Reading a minibinder's interface with SufBD

A tyrosine on a helix is the most distinctive residue of this site on the SufBD protein from Oscillospiraceae, which also offers a phenylalanine, a loop lysine and a stretch rich in proline and methionine. Facing it is a minibinder of 74 residues. All structures and outcomes here come from prediction, and no affinity has been measured.

The target: MLEREIGAHVALLTGKDAGAAYASLLALEAESRESDAVFGWFDDFAAMLAHKSSFVRMRGLRLVAANAQWDRDGKVDRALGDYLACVEDPKPIVARQCIQHLWLIGEARPDLKPVLKRALRQADASRYAPSMAPLVEADRNEALDRLLAAE

The starting binder: SRLYDRFLEIVREELADDPEKLDSIERSLRAQKRRVEAGGGGDPFVTFEEILADSADDDAERARLKRLLRRLPR

Computed backbone of the complex, before any changes:
């Protein structure tokens, strides 16, 4: 993927067209699995973790996780506080996807697994609606199992 | 169950042009279906309403999505 094409996709992640934003997310994730070409925009993704829109936060956390493998600059470490805040995001949809994707950080940075496991164990799902809390808990248990299985 | 499959069918029709919301709802429904199959769960209509509300951007969208529940058999 060309740098100009990546920049155009990144701009769409926070735009008004939800379909284009999601298509761009999927394209950027696919490229991030194959190369470091997207990593140049890591700081843009990290900034999305605090966005007012829950779907923008969700796109940001997925791309932060997908690009952790390319970080040679301590960018994951500086974003980690904001990333782990999403484990307890006010919206279950954001928290659940954060939990579902954090294994990518664990694989890229095995030295961070203790911090990731601690955040998962300490997360308080009782804040969510009664039907949503068990779903978040199931995701947490699955994420813990996945981090342990990769050791 | 047939109720979960019917709800997913309805959501796919309504959110055909919003695959991001659809993906998020599908993730939640998949997890809830596993809970029900393992003997857990609760009132599925309360659960469906809460999953839809989680995906809504504002109160107007929440009310619109909640109306989809009327299309489910009781």
């Amino acid at each position: 993927m060309l740098e100009r094409e990546i920049g155009a996709h990144v701009a769409l992640l926070t735009g008004k067209d939800a379909g284009a934003a999601y298509a761009s997310l999927l394209a950027l994730e696919a490229e991030s699995r194959e190369s470091d070409a997207v990593f140049g925009w890591f700081d843009d993704f990290a900034a999305m973790l605090a966005h007012k829109s829950s779907f923008v936060r969700m796109r940001g956390l997925r791309l932060v996780a997908a690009n952790a493998q390319w970080d040679r600059d301590g960018k994951v470490d500086r974003a980690l506080g904001d990333y782990l805040a999403c484990v307890e995001d006010p919206k279950p949809i954001v928290a659940r996807q954060c939990i579902q994707h954090l294994w990518l950080i664990g694989e890229a940075r095995p030295d961070l697994k203790p911090v990731l496991k601690r955040a998962l164990r300490q997360a308080d799902a009782s804040r969510y609606a009664p039907s949503m809390a068990p779903l978040v808990e199931a995701d947490r248990n699955e994420a813990l199992d996945r981090l342990l299985a990769a050791e | 169950s047939r109720l979960y499959d019917r709800f997913l069918e309805i959501v796919r029709e309504e959110l055909a042009d919003d695959p991001e919301k659809l993906d998020s709802i599908e993730r939640s429904l998949r997890a809830q279906k596993r809970r029900v199959e393992a003997g857990g769960g609760g009132d599925p209509f309360v659960t469906f309403e809460e999953i839809l509300a989680d995906s809504a951007d504002d109160d107007a969208e929440r009310a619109r999505l909640k109306r989809l529940l009327r299309r489910l058999p009781r």

The binder meets the target mainly through its second and third helices. Each round mutates the running best, initially this starting design, and is compared with it.

True or false: aspartate in place of the binder's Ser24 weakens predicted binding. False, it strengthens it. On the second helix, the serine only grazes the target's Phe55, Met58, Ile93 and Gln97, whereas the aspartate hydrogen bonds to Gln97. That bond may help, though the binder's Gln32 also picks up the target's Ser131. This design becomes the running best.

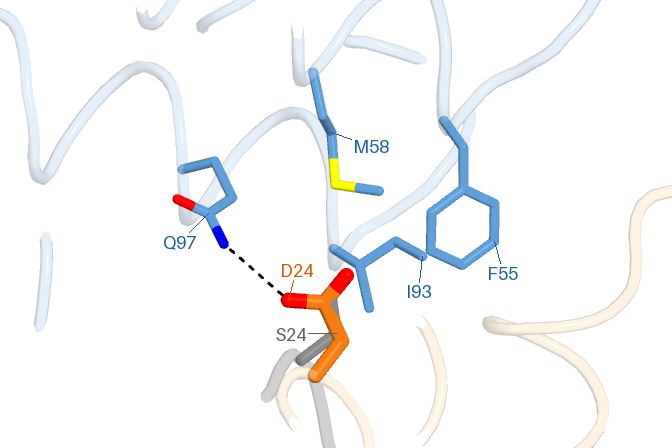
Aspartate in place of Ser24 near the target's Phe55, Met58, Ile93 and Gln97, with the old side chain gray, the new one orange and target residues blue. Here and below, any dashes link polar atoms that lie close in one sampled model; some don't hold up in repeat predictions, and the text doesn't count them.

Up, down or flat: where does predicted binding go with tryptophan in place of the binder's Glu50? Far down. From the third helix, the glutamate hydrogen bonds to the target's Ser131, backbone included. Tryptophan lies against the target's Ala129 and Met132 but makes neither bond, so added bulk seems a poor exchange for a hydrogen bond acceptor. The mutation is dropped.

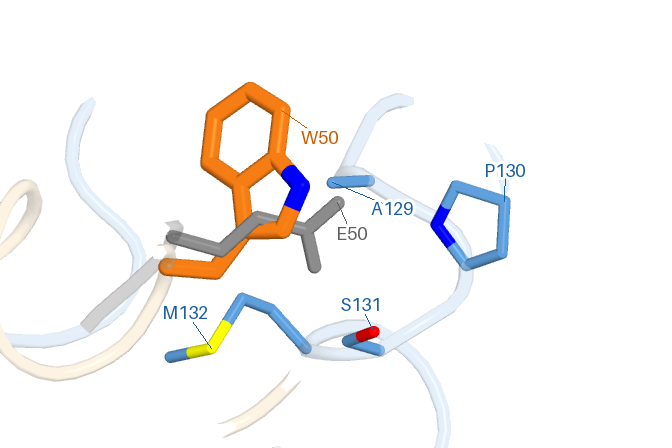
Tryptophan in place of Glu50, with the target's Ala129, Pro130, Ser131 and Met132.

Does alanine in place of the binder's Arg35 weaken or strengthen modelled binding? It weakens it. The arginine reaches from the second helix to the target's Pro134, while alanine holds no lasting contact. A long side chain probably helps cover the proline ring, and Arg35 stays.

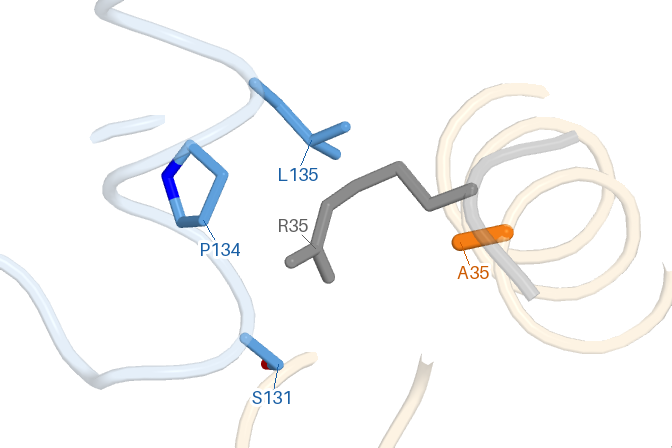
Alanine in place of Arg35, with the target's Ser131, Pro134 and Leu135.

True or false: glutamate in place of the binder's Asp54, with valine in place of Asp57, weakens predicted binding. True, and greatly. Asp54, on the third helix, nestles against the target's Pro92, Ile93 and Met132 and hydrogen bonds to the Ile93 backbone. Asp57, in the following loop, hydrogen bonds to the target's Ser53 and Ser54. The variant cannot be placed reliably, so its contacts are unknown and the blame cannot be divided. Both aspartates stay.

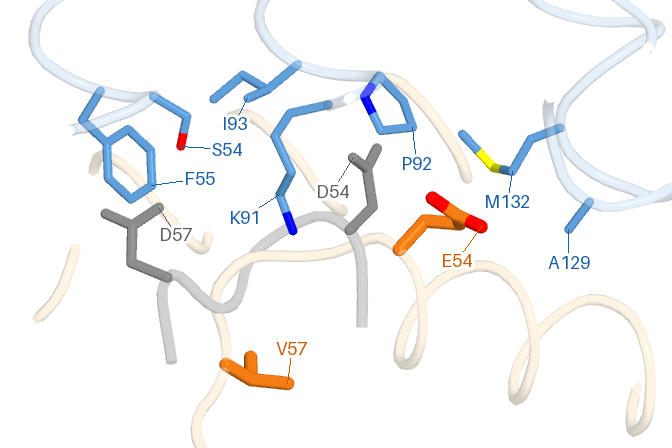
Glutamate in place of Asp54 and valine in place of Asp57, with the target's Ser54, Phe55, Lys91, Pro92, Ile93, Ala129 and Met132.

Up, down or flat: what is predicted for tryptophan in place of the binder's Asp54 plus tyrosine in place of Ala56? Sharply down. Tryptophan touches the target's Pro92 and Ala129 but loses the hydrogen bonds to Lys91 and Ile93. The tyrosine, in the loop, keeps alanine's backbone bond to the target's Lys91 and adds contact with Phe55. The new rings apparently cannot repay the lost bonds, and neither is kept.

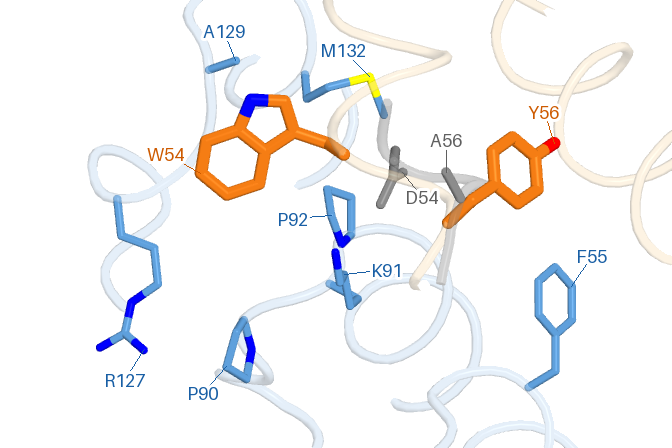
Tryptophan in place of Asp54 and tyrosine in place of Ala56, with the target's Phe55, Pro90, Lys91, Pro92, Arg127, Ala129 and Met132.

Does valine in place of the binder's Ala53, with leucine in place of Asp57, weaken or strengthen expected binding? It weakens it greatly. At the third helix's position 53, a backbone hydrogen bond to the target's Lys91 fades to a glancing touch. Leucine cannot reproduce the aspartate's bonds to the target's Ser53 and Ser54 and finds no stable partner. Either loss could be responsible, and the pair is discarded.

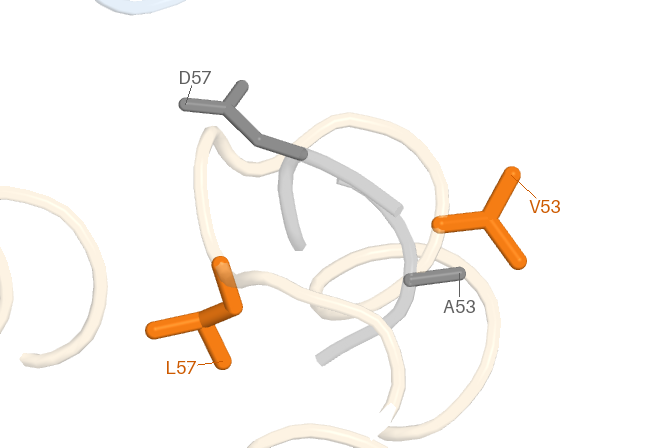
Leucine in place of Asp57 and valine in place of Ala53, with the old binder laid onto the new pose and no target residue near enough to draw.

True or false: glycine in place of the binder's Asp54 weakens computed binding. True, by a wide margin. Glycine only brushes the target's Lys91, Pro92 and Ile93, giving up the aspartate's hydrogen bonds and snug fit. This lone mutation shows that the position matters in itself, although glycine may also loosen the helix. Asp54 stays.

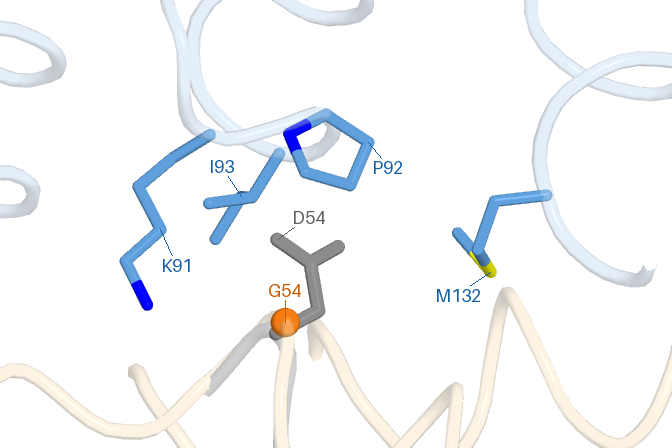
Glycine in place of Asp54, with the target's Lys91, Pro92, Ile93 and Met132.

Up, down or flat: how does lysine in place of the binder's Glu50 move predicted binding? Steeply down. Lysine still touches the target's Ala129, but the bonds to Ser131 vanish. Like tryptophan, it has no side chain acceptor, which suggests a common cause. Glu50 stays.

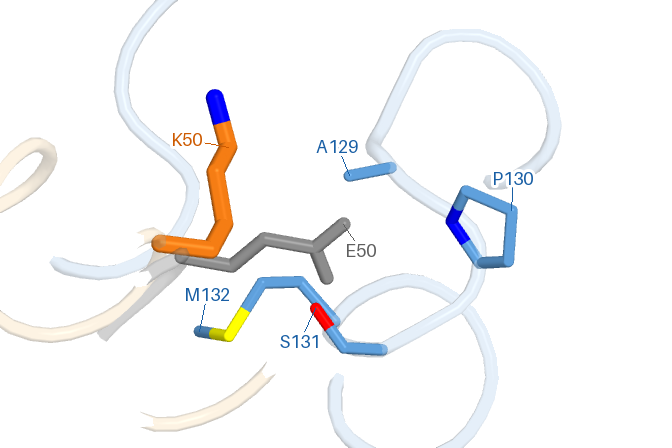
Lysine in place of Glu50, with the target's Ala129, Pro130, Ser131 and Met132.

Does isoleucine in place of the binder's Asp23 weaken or strengthen modelled binding? Neither; it is about steady. On the second helix, the aspartate both touches and hydrogen bonds to the target's Tyr22. Isoleucine keeps only the touch, so nonpolar contact with the ring appears to serve about as well. The running best is unchanged.

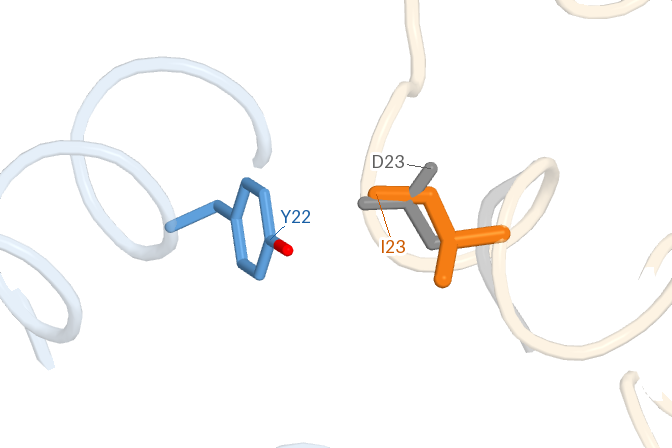
Isoleucine in place of Asp23, with the target's Tyr22.

True or false: glutamate in place of the binder's Asp18, with lysine in place of Glu50, weakens predicted binding. True, severely. Asp18, in a loop, hardly reaches the target's Ala18, while Glu50 holds Ser131. No trustworthy arrangement emerges for the variant. The lysine is already very costly alone, so little can be learned about position 18, and both mutations are dropped.

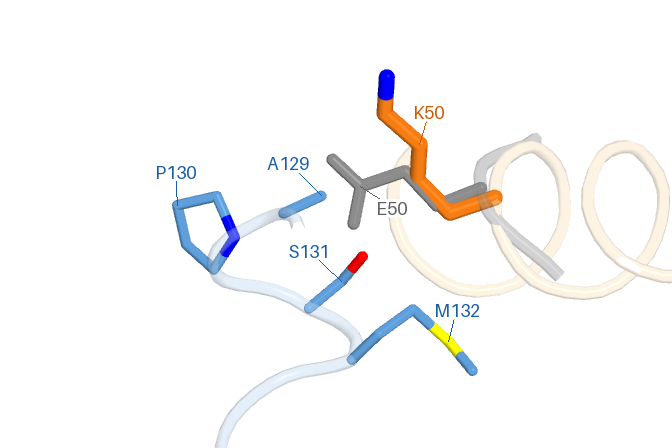
Lysine in place of Glu50, with the target's Ala129, Pro130, Ser131 and Met132.

Up, down or flat: what happens to expected binding with glutamate in place of the binder's Ala53 and glutamine in place of Asp54? Down. Position 53 keeps its backbone bond to the target's Lys91. Glutamine still rests against the target's Pro92, Ile93 and Met132, but loses the hydrogen bonds of Asp54. Filling the space seems insufficient, though the glutamate may share the cost. Neither is kept.

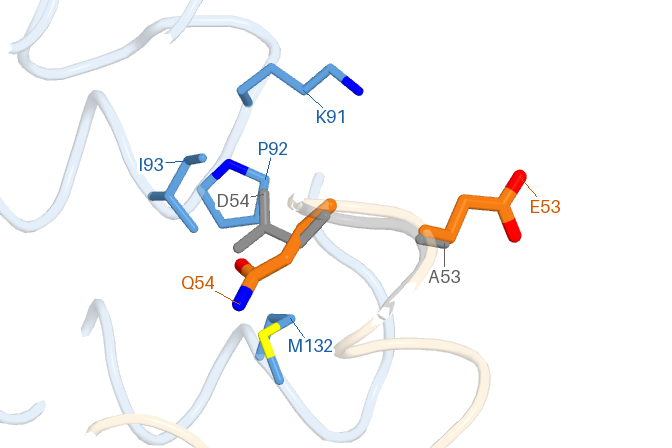
Glutamine in place of Asp54 and glutamate in place of Ala53, with the target's Lys91, Pro92, Ile93 and Met132.

Does valine in place of the binder's Thr47 weaken or strengthen predicted binding? Neither, as it hardly moves. These similarly shaped side chains both lean from the third helix onto the target's Ser131. Threonine makes no hydrogen bond there in the running best, so its hydroxyl is probably dispensable. With nothing gained, Thr47 stays.

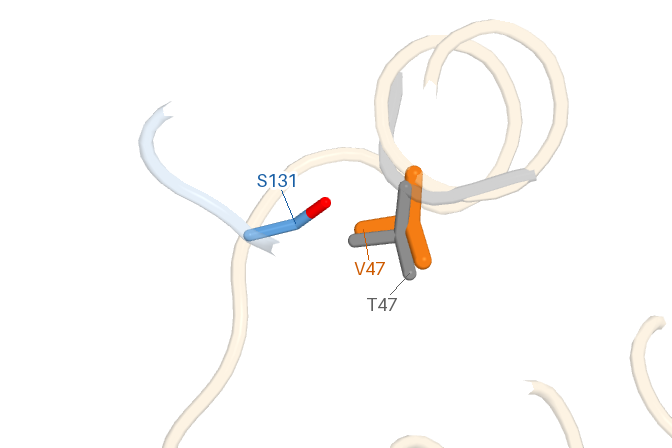
Valine in place of Thr47, with the target's Ser131.

True or false: methionine in place of the binder's Arg35, with serine in place of Asp54, weakens computed binding. True. Methionine keeps contact with the target's Pro134 and adds Leu135. Serine preserves the backbone bond to the target's Lys91 and touches Pro92 and Met132, but loses Ile93. That makes serine the likelier culprit, without proving it, and the pair is set aside.

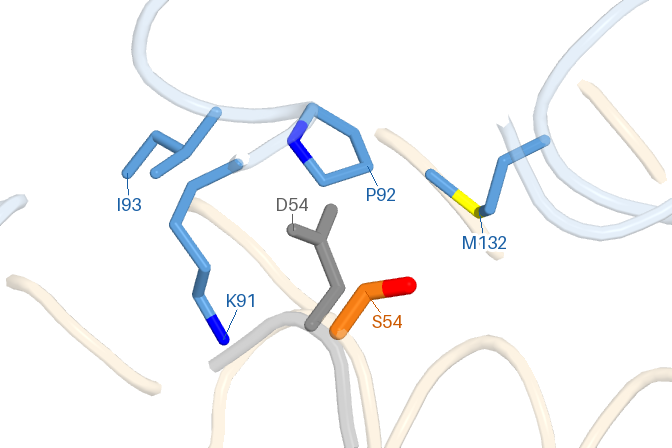
Serine in place of Asp54, with the target's Lys91, Pro92, Ile93 and Met132.

Up, down or flat: how does predicted binding respond to threonine in place of the binder's Asp24 and glutamate in place of Arg35? Roughly flat. Threonine trades the bond to the target's Gln97 for contact with Met58, and glutamate still covers Pro134 despite the reversed charge. Unless the effects cancel, the Gln97 bond is optional and reach matters more than charge at position 35. The running best stands.

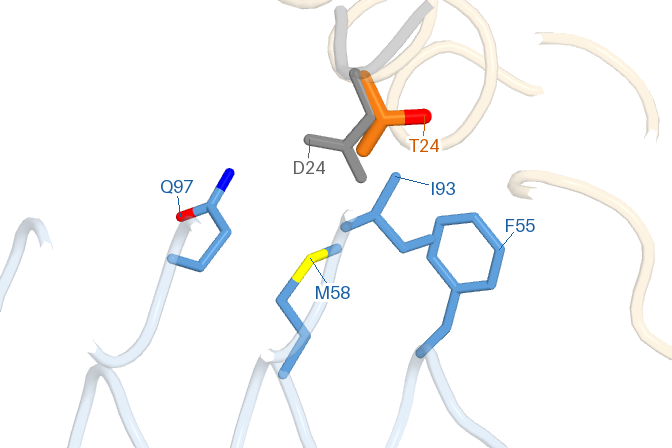
Threonine in place of Asp24, with the target's Phe55, Met58, Ile93 and Gln97.

Does tyrosine in place of the binder's Ala56, on its own, weaken or strengthen modelled binding? It weakens it. The backbone bond to the target's Lys91 survives and the ring finds no partner. Far away, the binder's Asp23 slips from the target's Tyr22, but the contacts offer no clear explanation. Ala56 stays.

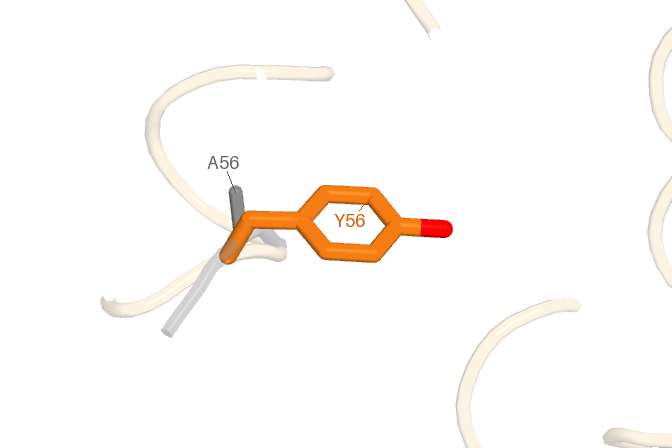
Tyrosine in place of Ala56, with no target residue near enough to draw.

True or false: serine in place of the binder's Asp24, with asparagine in place of Ser55, weakens predicted binding. False, it strengthens it. Position 24 gives up the target's Gln97 and settles against Phe55. On the third helix, the binder's Ser55 only skims the target's Phe55 and Ile93, whereas the larger asparagine sits against Ile93. The binder's Ile51 also regains the target's Met132, which Asp54 lets go. Both mutations are carried forward.

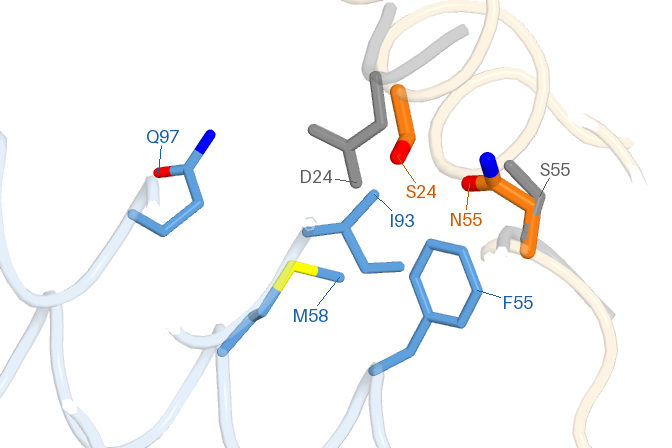
Serine in place of Asp24 and asparagine in place of Ser55, with the target's Phe55, Met58, Ile93 and Gln97.

That design is the best overall: SRLYDRFLEIVREELADDPEKLDSIERSLRAQKRRVEAGGGGDPFVTFEEILADNADDDAERARLKRLLRRLPR

Its modelled interface is confident, and it is predicted to bind far better than the start. Because position 24 is serine again, the two differ only by asparagine in place of Ser55, which isolates that mutation. Closer contact with the target's Ile93 plausibly contributes, though it may not explain so large a gain.

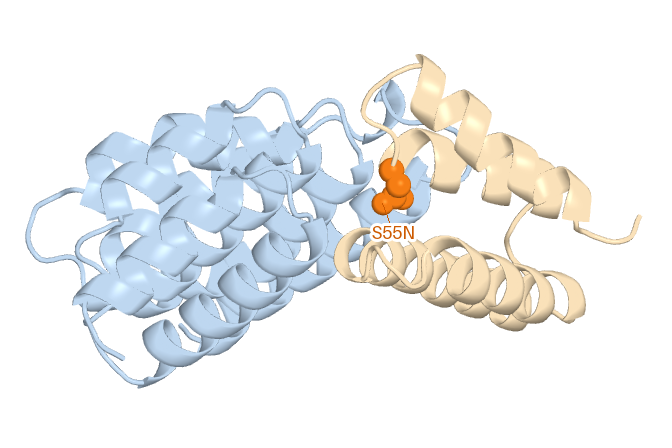
The whole final complex, with the target pale blue, the binder pale orange and the side chain that differs from the start as orange spheres.

The predictions favor a binder that offers hydrogen bond acceptors to the target's exposed backbone: Glu50 at Ser131, Asp54 at Ile93 and, on evidence from paired mutations only, Asp57 at Ser53 and Ser54. They favor asparagine at binder position 55 against the target's Ile93, a side chain at 35 long enough to reach Pro134, and alanines at 53 and 56, where the binder's backbone engages the target's Lys91. Binder positions 23, 24 and 47 appear more forgiving. The changes to avoid are replacing those acceptors, even with close relatives, trimming position 35 to alanine, and putting bulky aromatic rings at 50, 54 or 56.